The target is a bacterial acylphosphatase: MVMALRTVYLLVTGKVQGVFFRQSTRRTAQALGLCGYVRNLASGQVEALVQGESSAVQVLITYCSTGPERARVDRLDQEELSSENLHQFLTLMGVDSIGEGFSLLPDR

The starting nanobody, numbered sequentially, is: QVQLQESGGGLVQPGGSLRLSCAASGSISGILMMGWYRQAPGKQREQVATILLKFRKDYADSVKGRFTISRDNAKNTVYLQMNSLKPEDTAVYYCNAIYPQGRDGLGSSWGQGTQVTVSS

All structures and binding effects are computational predictions, not experimental measurements.

The predicted affinity of the L52W, K54A and L106N design is severely compromised. In the parent sequence, Leu52 touches target Tyr9, Phe89 and Met93, Lys54 forms a salt bridge with target Glu79, and Leu106 rests against target Gln88, Thr91 and Leu92. The variant cannot be placed reliably, so the responsible mutation is unclear.

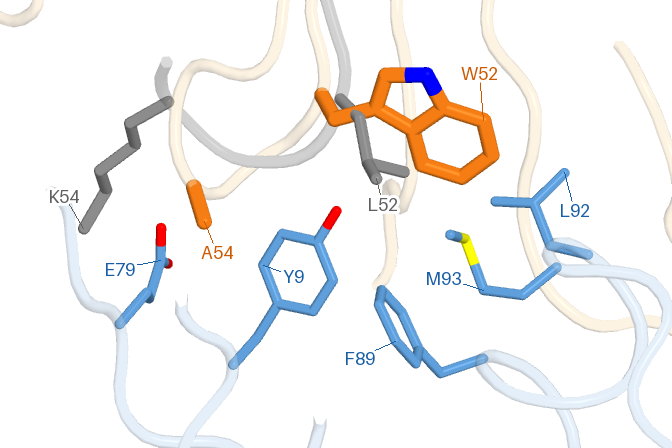
K54A and L52W overlaid on the parent pose near target Tyr9, Glu79 and Phe89, with old side chains gray, new ones orange and target residues blue. Each close-up shows one of several predicted models, with close polar atoms joined by dashes; the text goes by what most predictions agree on, which may be fewer bonds.

If K54R and F55I are introduced, the computed verdict is improvement, and both join the parent sequence. In CDR2, Arg54 preserves the salt bridge to target Glu79. Ile55 keeps target Tyr9, Asp77 and Gln78 but gives up Leu11 and Glu79. A compact, branched side chain may suit this strand surface, although neither mutation is tested alone.

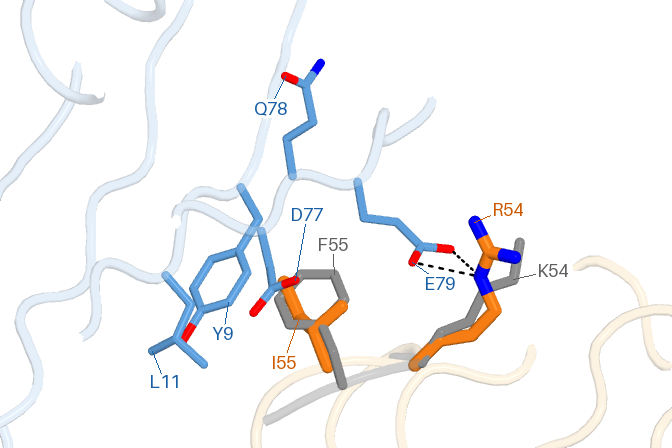
F55I and K54R beside target Tyr9, Asp77, Gln78 and Glu79.

The modelled interaction of the R54K, G102L and G105D variant roughly keeps the strength of the parent sequence, which is retained. Lys54 trades the salt bridge for a backbone hydrogen bond with target Glu79. In CDR3, Leu102 and Asp105 make little or no target contact, which may explain the tolerance.

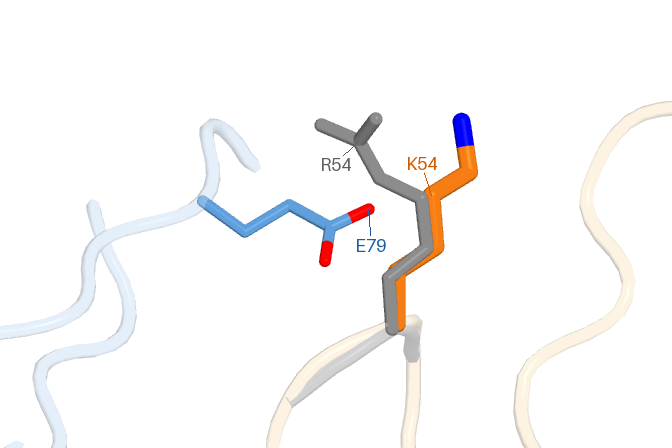
R54K beside target Glu79.

Our model estimates that I98F, G105A and L106Y diminish binding. Phe98 still meets target Leu92, and binder residue 105 stays peripheral. Whereas Leu106 spans Gln88, Thr91 and Leu92 on the target helix, Tyr106 reaches only Thr91, suggesting that its larger ring fits poorly.

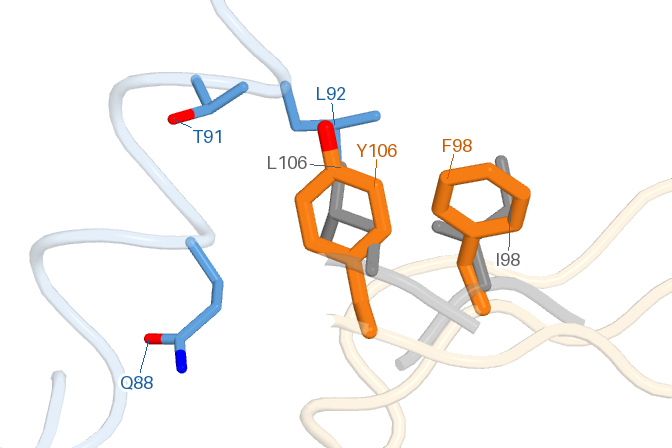
L106Y and I98F against target Gln88, Thr91 and Leu92.

Here G102L and R103S are examined, and predicted binding is essentially unaffected. Binder residue 103 loses its backbone hydrogen bond to target Gln88, and neither new residue holds a lasting contact. That bond appears dispensable, but the mutations are not adopted.

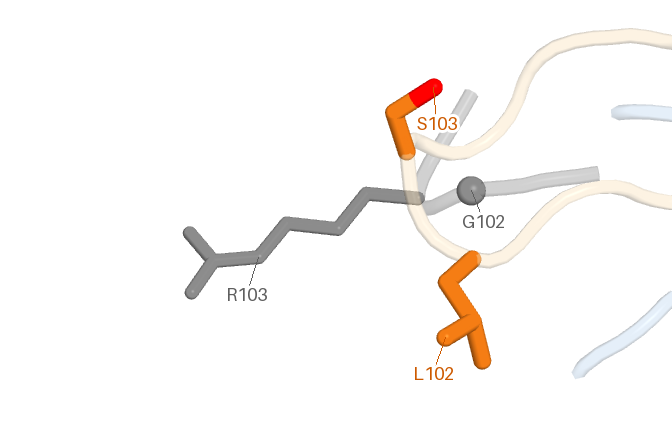
R103S and G102L, with no target residue near enough to draw.

With G30Y, L32A and R54G, the binder is expected to bind less avidly. In CDR1, Tyr30 gains target Leu81 and Asn85, but Ala32 loses target Gln88 and only grazes Leu92. Gly54 forfeits the salt bridge to target Glu79. The two truncations plausibly outweigh the added aromatic contact.

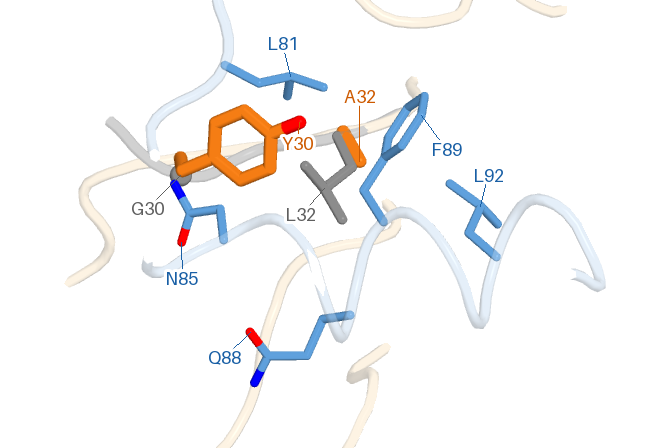
L32A and G30Y near target Leu81, Asn85, Gln88 and Leu92.

Computed affinity for P100H with R103S is compromised. His100 keeps the proline's contact with target Gln88 and adds a hydrogen bond to Asn85, while Ser103 again disengages. Because R103S is tolerated alongside G102L, histidine is the likelier cause, though its contacts do not reveal why.

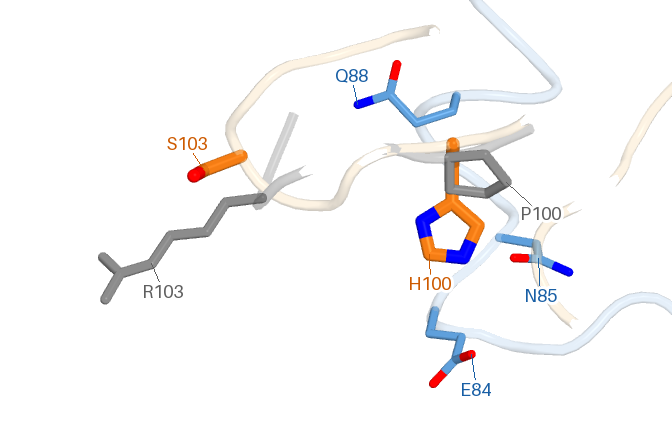
P100H and R103S near target Glu84, Asn85 and Gln88.

If L53F, R56Y and L106I are introduced, the predicted verdict is severe impairment. In the parent sequence, Leu53 touches target Tyr9, Glu79 and Phe89, while Arg56 lies against target Leu11 and Leu41 and pairs with Glu47. Tyrosine cannot supply that salt bridge, but without a dependable model of the complex this explanation is tentative.

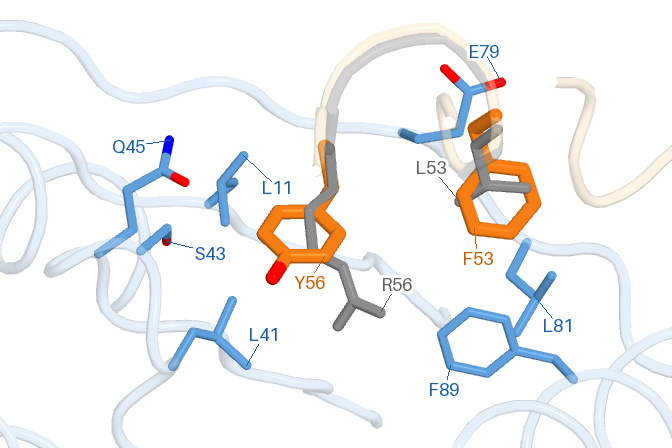
R56Y and L53F near target Leu11, Leu41, Glu79 and Phe89.

The modelled interaction of the L53F, I55V and L106F variant loses much of its strength against the parent sequence. Both phenylalanines keep the leucines' partners, and Phe53 adds target Leu81, while the shorter Val55 loses target Gln78. Binder Arg56 now sits near target Arg39 and Arg108. Poorer fit and charge repulsion may both contribute.

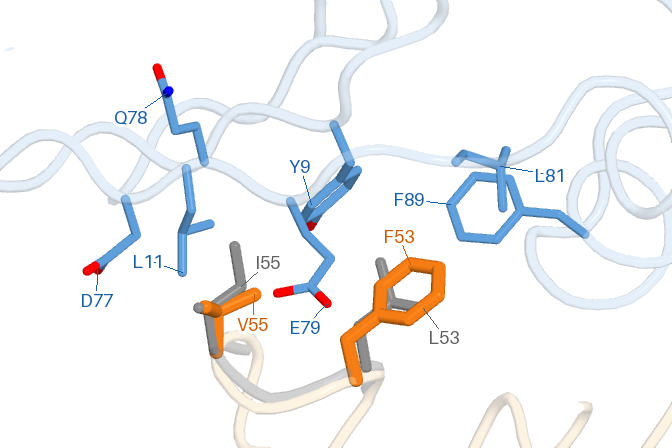
L53F and I55V near target Tyr9, Gln78, Leu81 and Phe89.

Our model estimates that L32I, M33S and I98S weaken binding. Ile32 adds target Phe89, Ser33 largely withdraws from target Leu92, and Ser98 still touches it. Elsewhere, binder Leu106 loses target Thr91. Two small polar residues may cover the hydrophobic Leu92 poorly, although their effects are not separated.

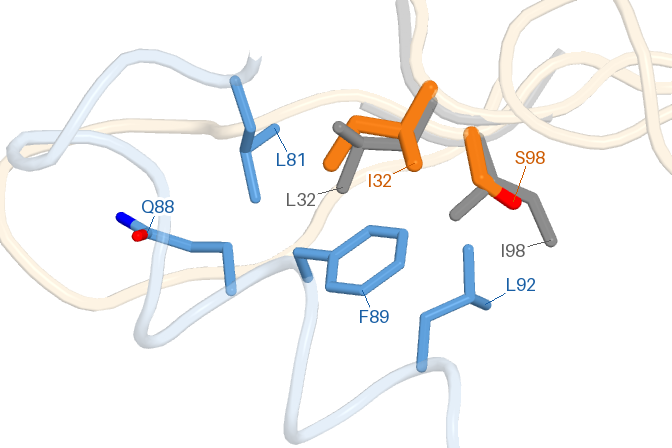
L32I and I98S against target Gln88, Phe89 and Leu92.

Here L52I, D104R and S108E are examined. Predicted binding is enhanced, and all three enter the parent sequence. Ile52 releases target Tyr9 but retains Phe89 and Met93, natural partners for an aliphatic side chain. Arg104 lies against target His87, which the aspartate only brushes, and Glu108 has no stable contact. The gain could arise at either the hydrophobic patch or His87.

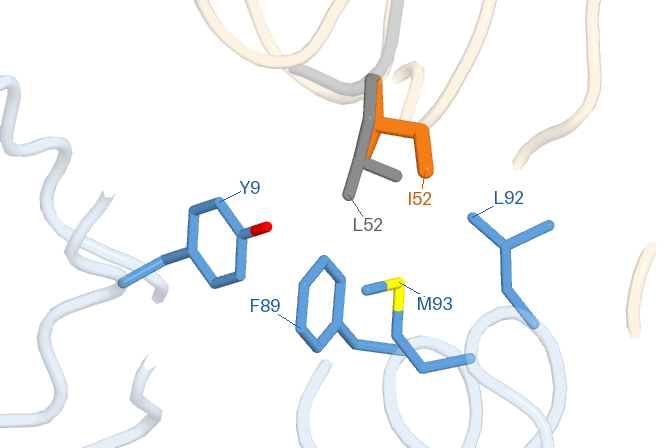
L52I among target Tyr9, Phe89, Leu92 and Met93.

With I55F and R56L, the binder is expected to bind far less avidly. Phe55 recovers target Leu11 and Glu79, but Leu56 loses target Leu41 and the salt bridge to Glu47. Binder Leu32 and Ile52 also part from target Phe89. The added hydrophobic contacts apparently cannot offset these losses.

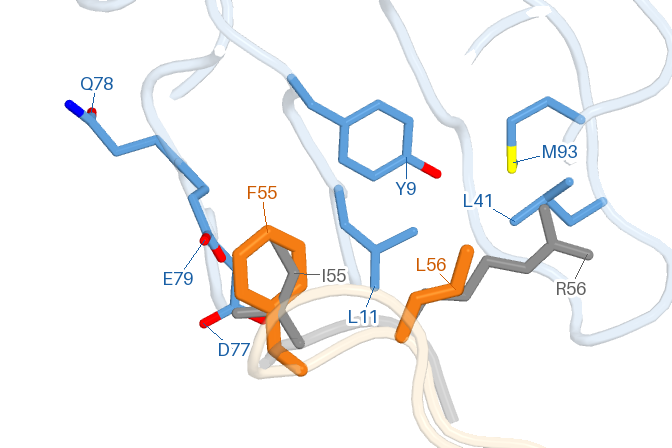
I55F and R56L near target Tyr9, Leu11, Leu41 and Glu79.

Predicted affinity for I55V, R56K and G102I is greatly compromised. Lys56 touches target Tyr9, Leu41 and Met93 but makes no salt bridge with Glu47, suggesting that charge alone cannot replace arginine's reach and geometry. Val55 again loses target Gln78, and nearby changes in CDR3 remove contacts with target His87 and Gln88, so the cost may be shared.

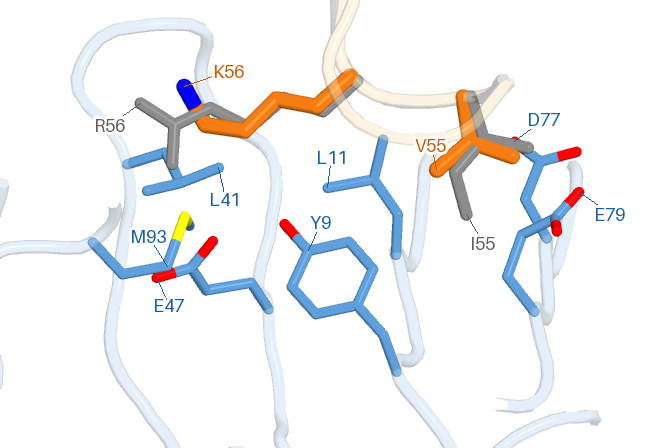
R56K and I55V near target Tyr9, Leu41, Glu47 and Asp77.

If I55V, R56G and L106R are introduced, the computed verdict is major impairment. No reliable binding geometry emerges. Glycine removes the side chain that pairs with target Glu47, and arginine brings a charge to where Leu106 meets the target helix, either of which could disrupt the interface.

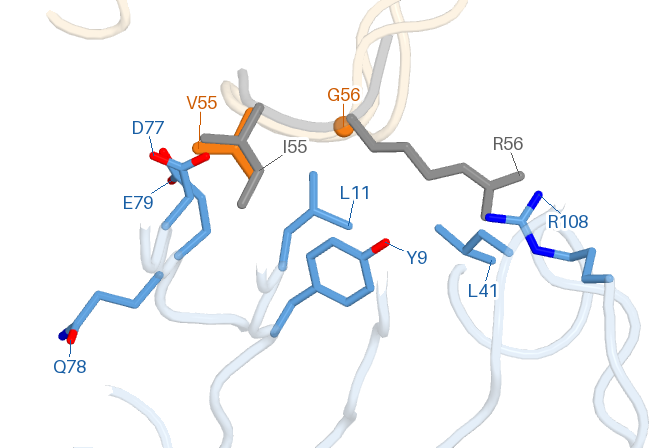
I55V and R56G near target Tyr9, Leu41, Asp77 and Gln78.

The modelled interaction of the I55N, I98A and L106N variant is far weaker than that of the parent sequence. Ala98 still reaches target Leu92, but Asn55 retains only target Asp77, and Asn106 only target Gln88. Polar amides seem poor substitutes for the aliphatic groups that cover target Tyr9 and Thr91.

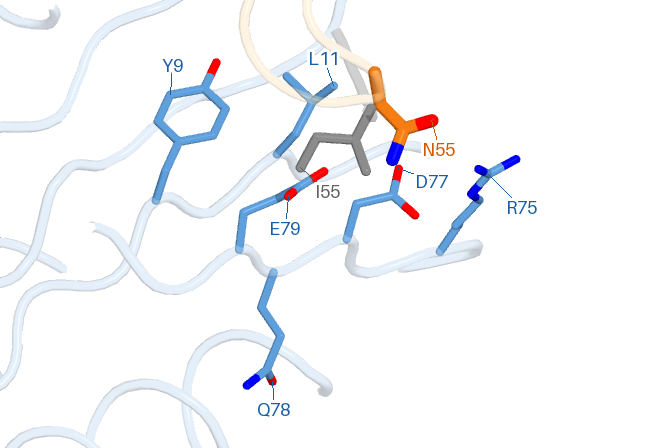
I55N beside target Tyr9, Asp77 and Gln78.

Our model estimates that M33R, P100A and G105T boost binding, and they are carried into the parent sequence. Arg33 only skims target Leu92, Ala100 keeps target Gln88 but loses Asn85, and Thr105 remains marginal. Binder Gly102 gains a backbone hydrogen bond to target Gln88. CDR3 may settle more favorably, but that bond also appears in weaker designs, so the contacts leave the gain unexplained.

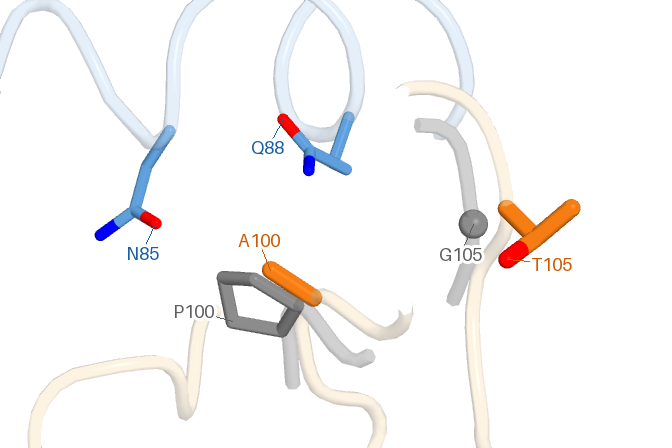
P100A and G105T near target Asn85 and Gln88.

With I55H and A100Q, the binder is predicted to bind much less avidly. Gln100 adds a hydrogen bond to target Asn85, but His55 loses target Tyr9 and Gln78, and binder Leu32 and Ile52 lose target Phe89. The new polar bond seems worth less than the packing surrendered.

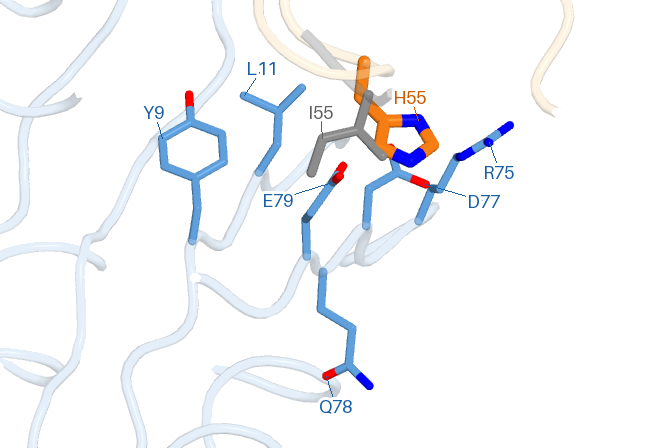
I55H near target Tyr9, Asp77 and Gln78.

Computed affinity for G30V with I55T is sharply reduced. Val30 gains contact with target Asn85, while Thr55 touches target Asp77 and Glu79 but no longer Tyr9 or Gln78. Threonine shares isoleucine's branching, so its smaller size and polarity are the likelier problem, although a cost from Val30 is not excluded.

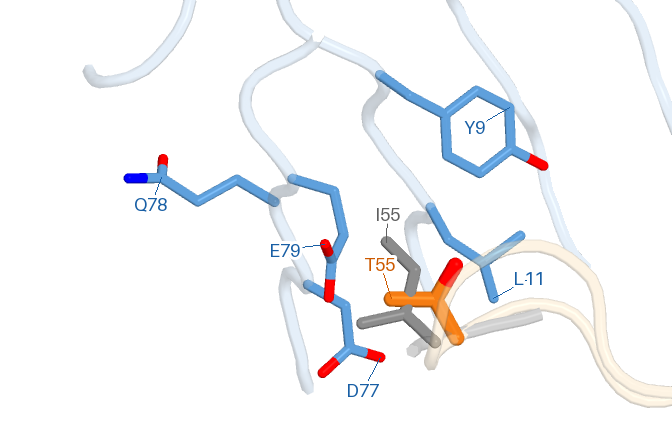
I55T beside target Tyr9, Asp77, Gln78 and Glu79.

If L53D, I55M and R56Y are introduced, the predicted verdict is a large loss of binding. The complex is too uncertain for contacts to be assigned. In the parent geometry, Asp53 would put a negative charge beside target Glu79 and Phe89, and Tyr56 could not form the salt bridge with target Glu47.

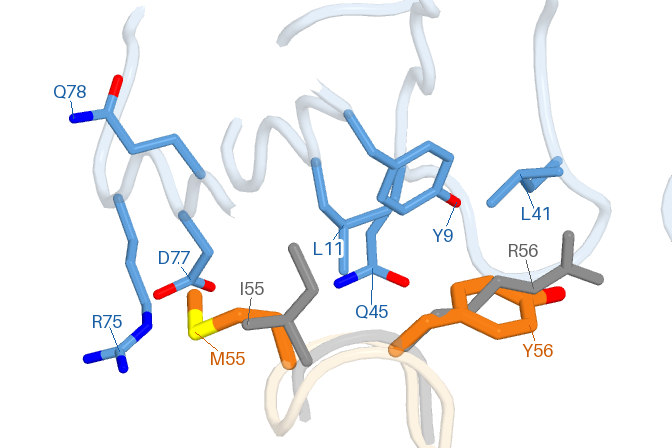
R56Y and I55M overlaid on the parent pose near target Tyr9, Leu41 and Asp77.

The best design carries M33R, L52I, K54R, F55I, P100A, D104R, G105T and S108E. Its interface is modelled with confidence, and it is predicted to bind far better than the starting nanobody.

Its sequence is: QVQLQESGGGLVQPGGSLRLSCAASGSISGILRMGWYRQAPGKQREQVATIILRIRKDYADSVKGRFTISRDNAKNTVYLQMNSLKPEDTAVYYCNAIYAQGRRTLGESWGQGTQVTVSS

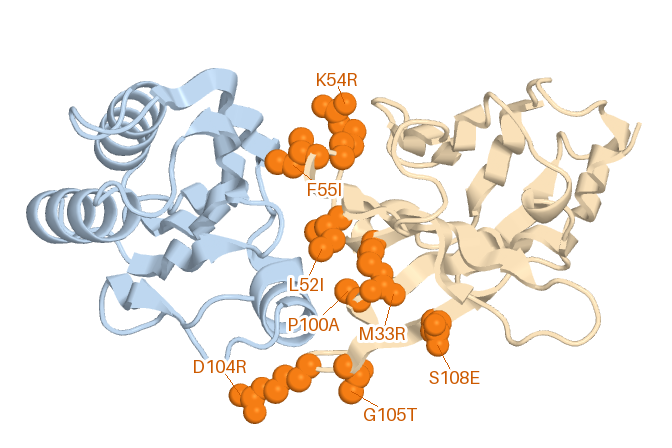
The final complex, with the target pale blue, the binder pale orange and mutated side chains as orange spheres.

The predictions favor a binder whose CDR2 covers the target's strands and adjoining helix with aliphatic side chains: Ile52 against target Phe89 and Met93, Leu53 against target Tyr9 and Phe89, and Ile55 against target Tyr9, Asp77 and Gln78. Arginines complete this patch, with Arg56 salt-bridged to target Glu47 and Arg54, where lysine is tolerated, beside target Glu79. Along the target helix, they favor binder Leu32 and Leu106, a compact residue at position 100, and a CDR3 backbone close to target Gln88.

The predictions disfavor replacing binder Leu53, Ile55, Arg56 or Leu106, since every design that does so fares worse, even with conservative substitutions, although always alongside other mutations. They also discourage truncating binder positions 32 and 54 together, and reaching for target Asn85 with larger residues at binder positions 30 or 100, which adds contacts only in designs computed to be weaker.